The target was a bacterial CheW-like domain-containing protein: MTRFGLFGCCQIDYAVPLLQLCKVVHGKNGFLLPGIEKTVVEVLVDDGRLVPLLFLPGLSHGDPGVARTAEYKIIVESEAGLIAFSADRTFGVVAENKGEILDSGENGIVGVAGNFKYKGKVFSILDVDFLAIKLTRGG

The starting antibody Fv, numbered sequentially along each chain: VH: QVQLQQWGAGLLKPSETLSLTCAVYGVFGDLYYWYWIRQPPGKGLEWIGEIDDDEDTKYNPSLKSRVTISVDTSKNQFSLKLSSVTAADTAVYYCARFEVTLEDYSIWERYIWGQGTMVTVSS VL: DIQMTQSPSSLSASVGDRVTITCRASQSVSRALNWYQQKPGKAPKLLIYAARRLSSGVPSRFSGSGSGTDFTLTISSLQPEDFATYYCQQEKDYPLTFGQGTKLEIK

The two are predicted to dock like this:
């Protein structure tokens, strides 16, 4: 029984498992760290912890300034620690049985575990642990 | 702070139907699950079932044939009926609510319990 | 059904001790694991949800860890008010199930 927190950024809609969703923060800015992973936009300080802000799947070629200026940051917990994503829209919390889980198929996007169709919208389900592991260069 | 109040008859004879009600004031959040959970004296906790904000129900398979959970959203109340009770149904019965909201840049989650109702099934 | 097994069933400890209670699931529950505290004659109170997240108003001496099948509740410096029975509970799959409880007694 999975529940999703739903959000959007830059015309793409995303879902994150509620169990991994820690908080949404408004207007928080972080630090630019040169020479770290290209997938990292900046590093946030939240409650004394360092939280890397990652580019969302499907937006990896976007301008870091766009990602940094998004109104919200979604902080999530992975097996490898806290990470964050930018958001400019939120759509609340929805149980998976209120929509339809669609497999990514042969055209899956890296870092997306599947799609969740709900009320005529399609949300890319984030694979938070995969995205965090890629940050640590585990592979 | 949201507080659950519960009531119903606490003394039953075998074969009767247990009927309990739980009322909530100050309902908040976008997603709710309303649980019934019981605890036999001196023993652990058993989940009876739930009803959600769309009135969809799930029941523990061990009780499914005898249990009905329903909600009256106009009164912010939900109820438990357990038919054909025996001495094995003697327990403290709790209502509980899980709520989640992701709205206006805030996330909050709460699990809120009622005070419990002791139900004794006499012989 | 996913069975939850707690260890130990009971323990005694002194004020100031570090206390650890474990919970094992019969199959993976990911992070869908809650911890409750129950004092005699009272309803359970949520301490930890999503395996690791401290519920609002719960003292920081409580912490949770684990994912998958093995979980731990830790009290870093036991206080007199921590005398209670502690339960883990999974919400990954129906029916929702609880561990059998761990009774913590203060010496």
């Amino acid at each position: 029984m999975t529940r999703f927190g739903l959000f959007g950024c830059c015309q793409i809609d995303y879902a994150v498992p509620l169990l991994q969703l820690c908080k949404v923060v408004h207007g928080k800015n972080g630090f630019l760290l040169p020479g770290i992973e290209k997938t990292v936009v900046e590093v946030l300080v939240d409650d004394g912890r360092l939280v890397p802000l990652l580019f969302l799947p499907g937006l990896s070629h976007g301008d870091p300034g766009v990602a940094r200026t998004a109104e919200y940051k979604i902080i999530v917990e992975s097996e490898a620690g806290l990470i964050a994503f930018s958001a400019d829209r939120t759509f609340g919390v929805v149980a998976e049985n209120k929509g339809e889980i669609l497999d990514s198929g042969e055209n899956g996007i890296v870092g997306v575990a599947g799609n969740f169709k709900y009320k005529g919208k399609v949300f890319s389900i984030l694979d938070v642990d995969f995205l965090a592991i890629k940050l640590t260069r585990g592979g | 702070q949201v507080q659950l109040q519960q009531w119903g008859a606490g003394l039953l004879k075998p074969s009767e139907t247990l009927s309990l009600t739980c009322a909530v004031y100050g309902v908040f959040g976008d997603l709710y699950y309303w649980y019934w959970i019981r605890q036999p004296p001196g023993k652990g906790l058993e989940w009876i079932g739930e009803i959600d904000d769309d009135e969809d129900t799930k029941y523990n398979p061990s009780l499914k044939s005898r249990v009905t959970i329903s909600v009256d959203t106009s009164k912010n109340q939900f109820s438990l009926k357990l038919s054909s009770v025996t001495a094995a149904d003697t327990a403290v019965y709790y209502c509980a609510r899980f709520e989640v909201t992701l709205e206006d840049y805030s996330i909050w989650e709460r699990y809120i319990w009622g005070q419990g109702t002791m139900v004794t099934v006499s012989s | 059904d996913i069975q939850m097994t707690q260890s130990p069933s009971s323990l005694s400890a002194s004020v100031g001790d570090r206390v650890t209670i474990t919970c094992r699931a019969s199959q993976s529950v990911s992070r869908a694991l809650n911890w409750y505290q129950q004092k005699p004659g009272k309803a359970p109170k949520l301490l930890i949800y999503a395996a690791r997240r401290l519920s609002s108003g719960v003292p920081s001496r409580f912490s949770g860890s684990g994912s998958g099948t093995d979980f731990t509740l830790t009290i870093s410096s036991l206080q007199p008010e921590d005398f209670a029975t502690y339960y883990c509970q999974q919400e990954k799959d129906y029916p929702l199930t609880f561990g059998q409880g761990t009774k913590l007694e203060i010496k």

All structures and binding effects described here were computed, and none was measured.

## Light-chain A50L

Light-chain A50L was predicted to reduce affinity sharply. A50, in CDR-L2, had only grazed the target's helical L19, and with leucine the complex could not be modelled reliably. The site may have lacked room for a larger side chain.

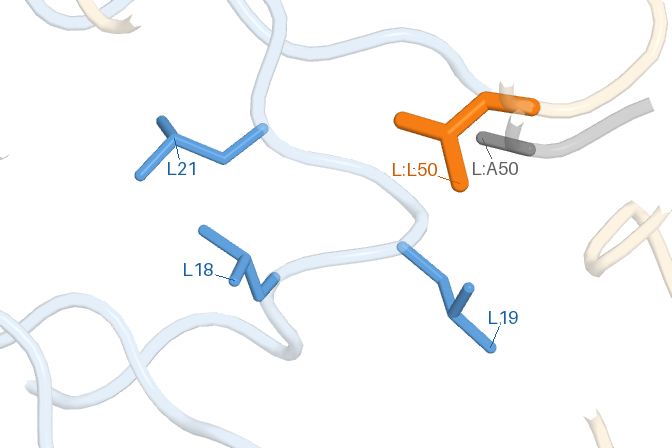
Light-chain A50L near target L18, L19 and L21, with the old side chain gray, the new one orange and target residues blue. The close-ups each come from a single predicted structure, whose polar contacts are dashed; some don't hold up in repeat predictions, and the text doesn't count them.

## Heavy-chain Y35D, D52E and Y105G

With heavy-chain Y35D, D52E and Y105G, predicted affinity fell steeply. Y35 had brushed target R3, D52 had formed a salt bridge with K98, and Y105 had rested against H26 and Y72. The mutant had no dependable binding geometry, so the costs of removing rings and lengthening the acid could not be separated.

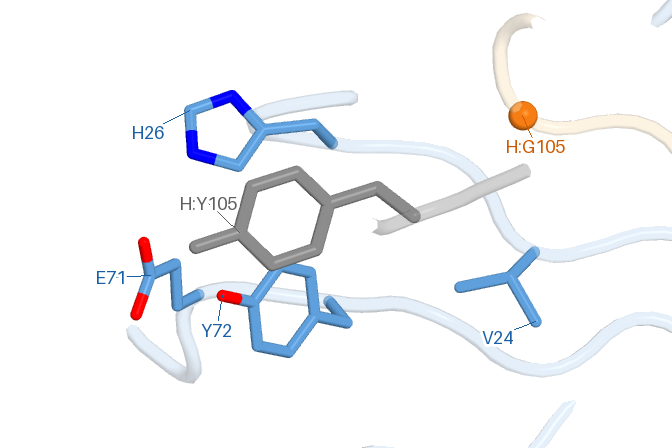
Heavy-chain Y105G, laid onto the earlier design's pose, with target V24, H26, E71 and Y72.

## Light-chain A32P

Light-chain A32P appeared highly detrimental to predicted binding. A32, in CDR-L1, had lain against target L19, whereas the proline mutant could not be placed with confidence. Proline restricts the backbone and lacks an amide hydrogen, which may have distorted the loop.

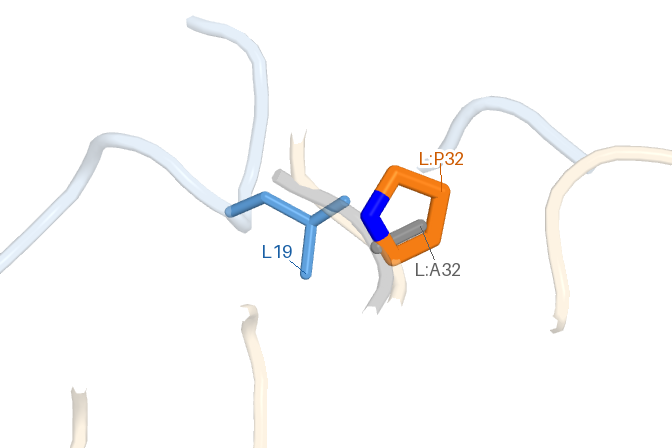
Light-chain A32P beside target L19.

## Heavy-chain L102F

When heavy-chain L102F was introduced, the modelled complex was tighter. In CDR-H3, leucine had reached only target G92. Phenylalanine nestled among G5, L6, F7, L21, V24, I74, T90 and G92, and hydrogen-bonded to G92 backbone to backbone. Its ring probably filled a hydrophobic pocket among the strands, where the glycines left space.

Nearby, heavy-chain E103 met target G92, D104 gained a backbone hydrogen bond with T90, and Y105 bonded to the D88 backbone while withdrawing from H26. This mutant became the current lead.

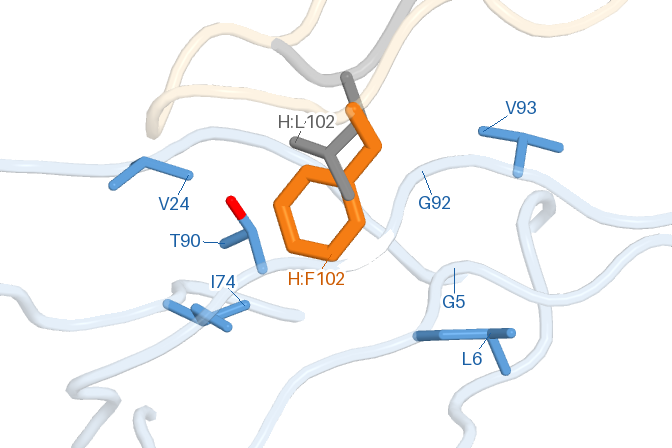
Heavy-chain L102F among target G5, L6, V24, I74, T90, G92 and V93.

## Heavy-chain D30A and D56Y, light-chain A32Y

Introducing heavy-chain D30A and D56Y with light-chain A32Y greatly lowered predicted binding. Position 30 lost hold of target G92, and Y56 could not replace the salt bridge to K98. Heavy-chain Y105 also lost its contacts with R89 and T90. Light-chain Y32 and R31 engaged target L19, but this apparently did not compensate.

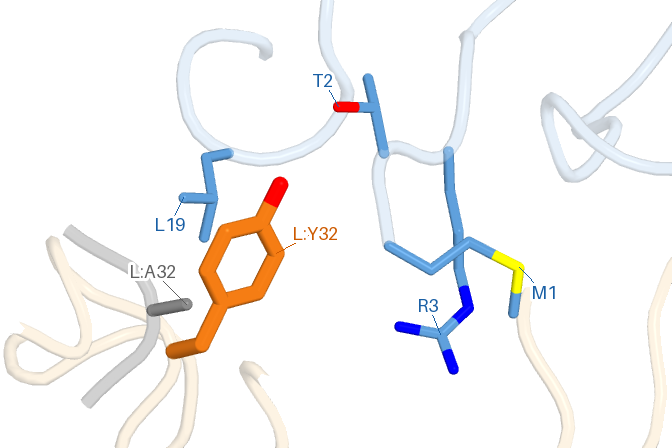
Light-chain A32Y with target M1, T2, R3 and L19.

## Heavy-chain F102I

Against the target, the heavy-chain F102I mutant was predicted to perform far worse than the current lead. Isoleucine kept no stable contact with the pocket, and heavy-chain Y33, E103 and D104 lost interactions with target R3, G92 and T90, respectively. Like the original leucine, it was hydrophobic but probably lacked the reach and flat shape of the ring.

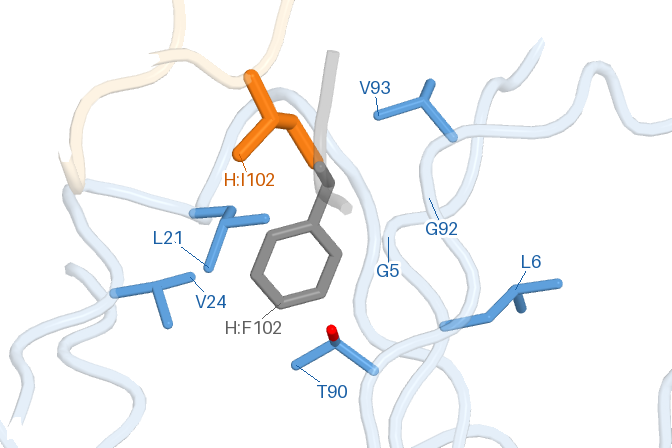
Heavy-chain F102I with target G5, L6, L21, V24, T90, G92 and V93.

## Heavy-chain F98W and T101S

Together, heavy-chain F98W and T101S were predicted to enhance affinity. Tryptophan preserved the contact with target R3 and extended to L18, while serine, like threonine, only skimmed V93. The broader ring plausibly outweighed lost contacts between heavy-chain E103 and target G92 and between Y105 and R89, although neither edit was tested alone. Both were carried forward.

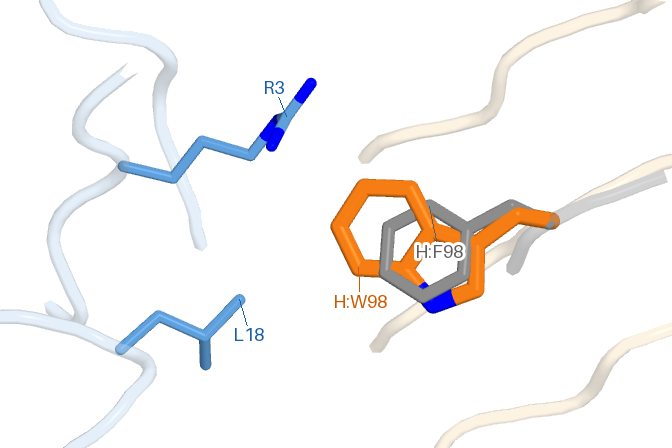
Heavy-chain F98W with target R3 and L18.

## Light-chain A32G, A50M and L96D

Light-chain A32G, A50M and L96D sent predicted affinity far below that of the current lead. Glycine gave up a faint contact with target L19, methionine pressed against that residue, and position 96 still had no lasting target contact. Light-chain K92 and Y94 both lost target M1, and R53 lost C22. Crowding at position 50 or a poorly accommodated charge at 96 could have shifted the light chain.

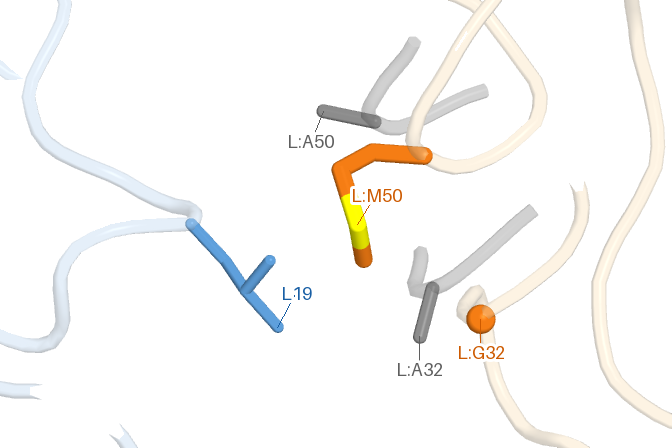
Light-chain A50M and A32G beside target L19.

## Heavy-chain R110A, light-chain R52K

Heavy-chain R110A with light-chain R52K appeared inconsequential for predicted binding. Position 110 had no persistent target contact in either form. Lysine retained arginine's salt bridge to target E77, suggesting that either positive side chain could serve. The current lead was unchanged.

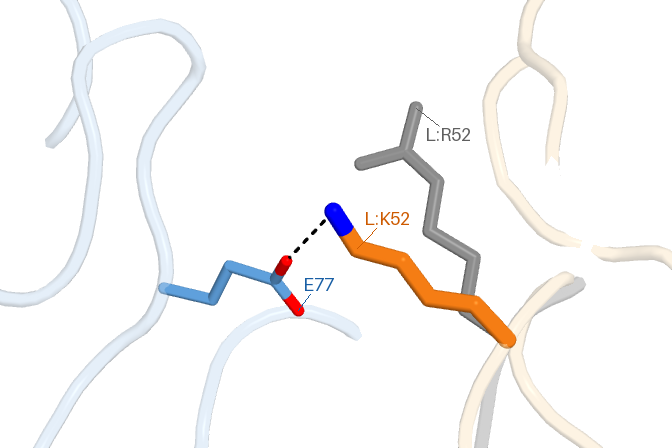
Light-chain R52K with target E77.

## Heavy-chain E103T and I107F, light-chain R52K

When heavy-chain E103T and I107F were combined with light-chain R52K, the complex was predicted to be tighter. I107 had touched target L21 and K23, whereas phenylalanine lay across L18, L21 and C22, and heavy-chain V100 ceded its L18 contact. Position 103 remained at the fringe, near target T90 and G92. Light-chain K52 touched E77, here without a salt bridge.

Since R52K had featured in a neutral mutant, the ring's cover of nonpolar surface was a likely, though unisolated, source of the gain. All three edits entered the current lead.

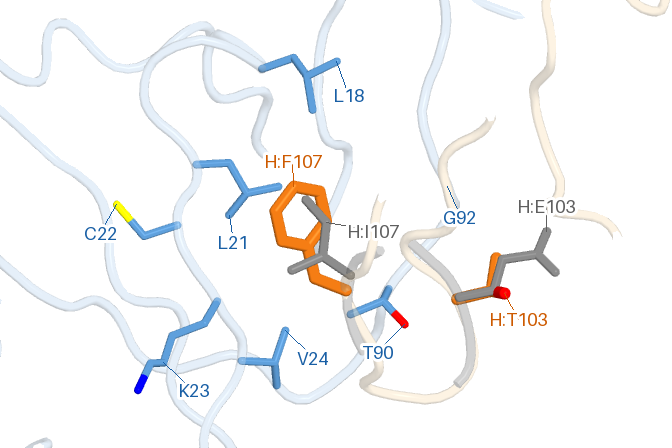
Heavy-chain I107F and E103T with target L18, L21, C22, K23, V24, T90 and G92.

## Heavy-chain Y33W, light-chain A50V and D93N

Introducing heavy-chain Y33W with light-chain A50V and D93N lowered predicted binding substantially. Tryptophan stayed against target R3 but lacked tyrosine's hydrogen bond, and N93 lost a marginal contact with M1. Light-chain V50 and A32 both leaned on target L19. Once again, enlarging position 50 accompanied a large loss, though the missing hydrogen bond may also have mattered.

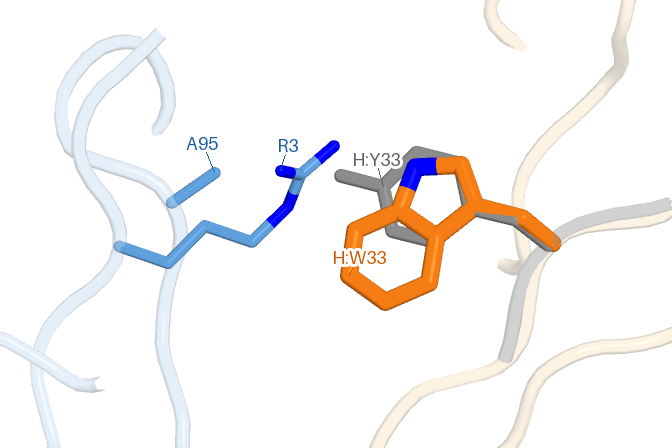
Heavy-chain Y33W with target R3 and A95.

## Heavy-chain D104E and Y111R, light-chain Y94N

The mutant bearing heavy-chain D104E and Y111R and light-chain Y94N outperformed the current lead in predicted binding. E104 kept the backbone hydrogen bond with target T90, added another with H26 and lay against Y72. Position 111 stayed clear of the target, and N94 surrendered tyrosine's contact with M1.

Heavy-chain V100 regained target L18 and F102 reached V93, while F102 lost its hydrogen bond to G92 and Y105 released Y72 and D88. The longer glutamate may have helped reseat CDR-H3, but its share was uncertain. All three edits were kept.

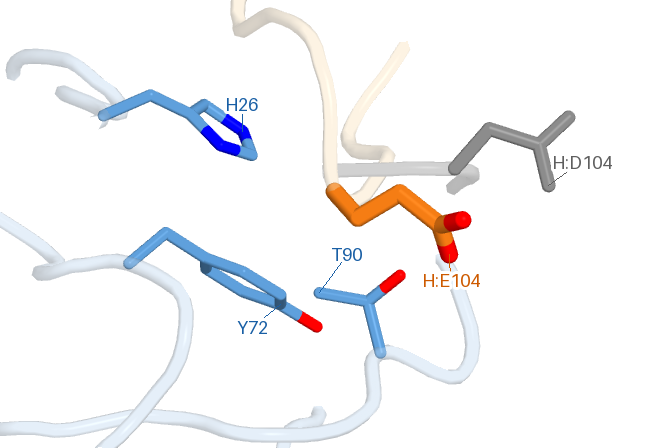
Heavy-chain D104E with target H26, Y72 and T90.

## Heavy-chain Y33F and Y105W, light-chain R31N

The combination of heavy-chain Y33F and Y105W with light-chain R31N was predicted to reduce affinity. Without the hydroxyl, F33 touched target R3 but made no hydrogen bond. Light-chain R31 had contacted Q20 and formed a salt bridge with D129, while the shorter, neutral asparagine met L19 instead. These polar losses probably outweighed the firmer contact between heavy-chain W105 and target H26.

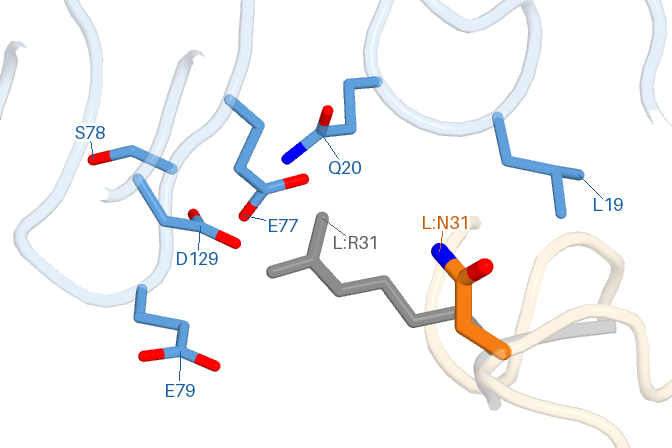
Light-chain R31N with target L19, Q20, E77, S78, E79 and D129.

## Heavy-chain E104D and F107S

Heavy-chain E104D and F107S brought a large fall in predicted affinity. Aspartate lost the hydrogen bonds with target H26 and T90 and the contact with Y72. Serine touched K23 and V24 and bonded to the V24 backbone, but left L18, L21 and C22. Earlier leads had tolerated D104, so removing the ring was plausibly the greater cost.

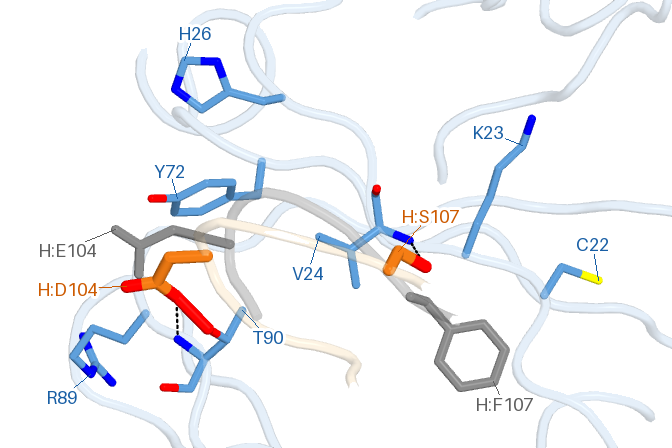
Heavy-chain F107S and E104D with target C22, K23, V24, H26, Y72, R89 and T90.

## Heavy-chain L31V

Heavy-chain L31V appeared to leave predicted binding about the same. Leucine, in CDR-H1, had covered target V93 and V94. Valine only brushed V93, and heavy-chain F102 lost that contact too, suggesting that this edge contributed little. The edit was not adopted.

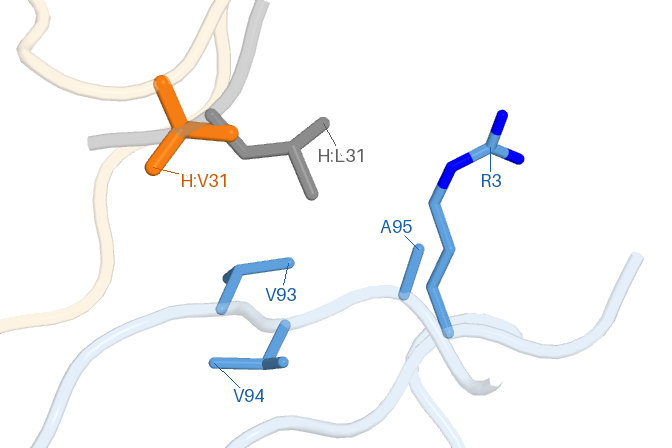
Heavy-chain L31V with target R3, V93, V94 and A95.

## The resulting design

The best design carried heavy-chain F98W, T101S, L102F, E103T, D104E, I107F and Y111R, with light-chain R52K and Y94N. Its interface was modelled with confidence, and it was predicted to bind far better than the start.

Its sequence was: VH: QVQLQQWGAGLLKPSETLSLTCAVYGVFGDLYYWYWIRQPPGKGLEWIGEIDDDEDTKYNPSLKSRVTISVDTSKNQFSLKLSSVTAADTAVYYCARWEVSFTEYSFWERRIWGQGTMVTVSS VL: DIQMTQSPSSLSASVGDRVTITCRASQSVSRALNWYQQKPGKAPKLLIYAAKRLSSGVPSRFSGSGSGTDFTLTISSLQPEDFATYYCQQEKDNPLTFGQGTKLEIK

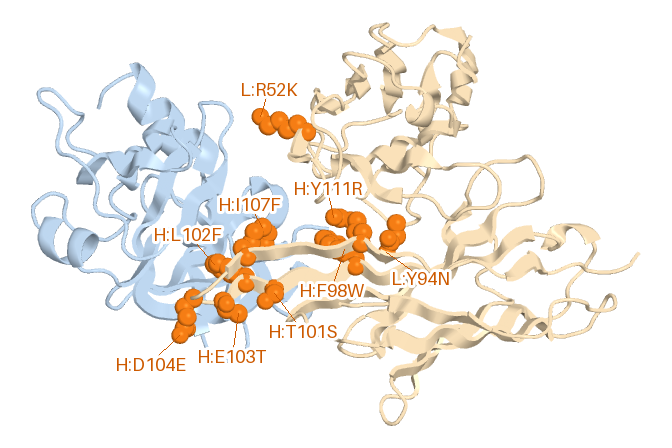
The final complex, with the target pale blue, the binder pale orange and side chains differing from the start as orange spheres.

## What the predictions favored

The clearest preference was for phenylalanine at heavy-chain 102, in the pocket lined by target G5, L6, F7, L21, V24 and I74. Combined edits also supported heavy-chain W98 against target R3 and L18, F107 over L18, L21 and C22, and E104 beside H26, Y72 and T90.

Around this largely aromatic core, the favored designs kept complementary polar groups. Heavy-chain D52, D54 and D56 paired with target K98, and the Y33 hydroxyl suited R3. Light-chain R31 paired with target D129, and light-chain K52 and R53 both formed salt bridges with E77 in the final model.

The predictions argued against aliphatic residues at heavy-chain 102, proline at light-chain 32 and added bulk at light-chain 50. Less directly, they disfavored a small polar residue at heavy-chain 107 and the removal of charged or hydrogen-bonding groups around the core. Near target L19, extra contact never came with better predicted binding, and alanine remained the favored choice at light-chain 32 and 50.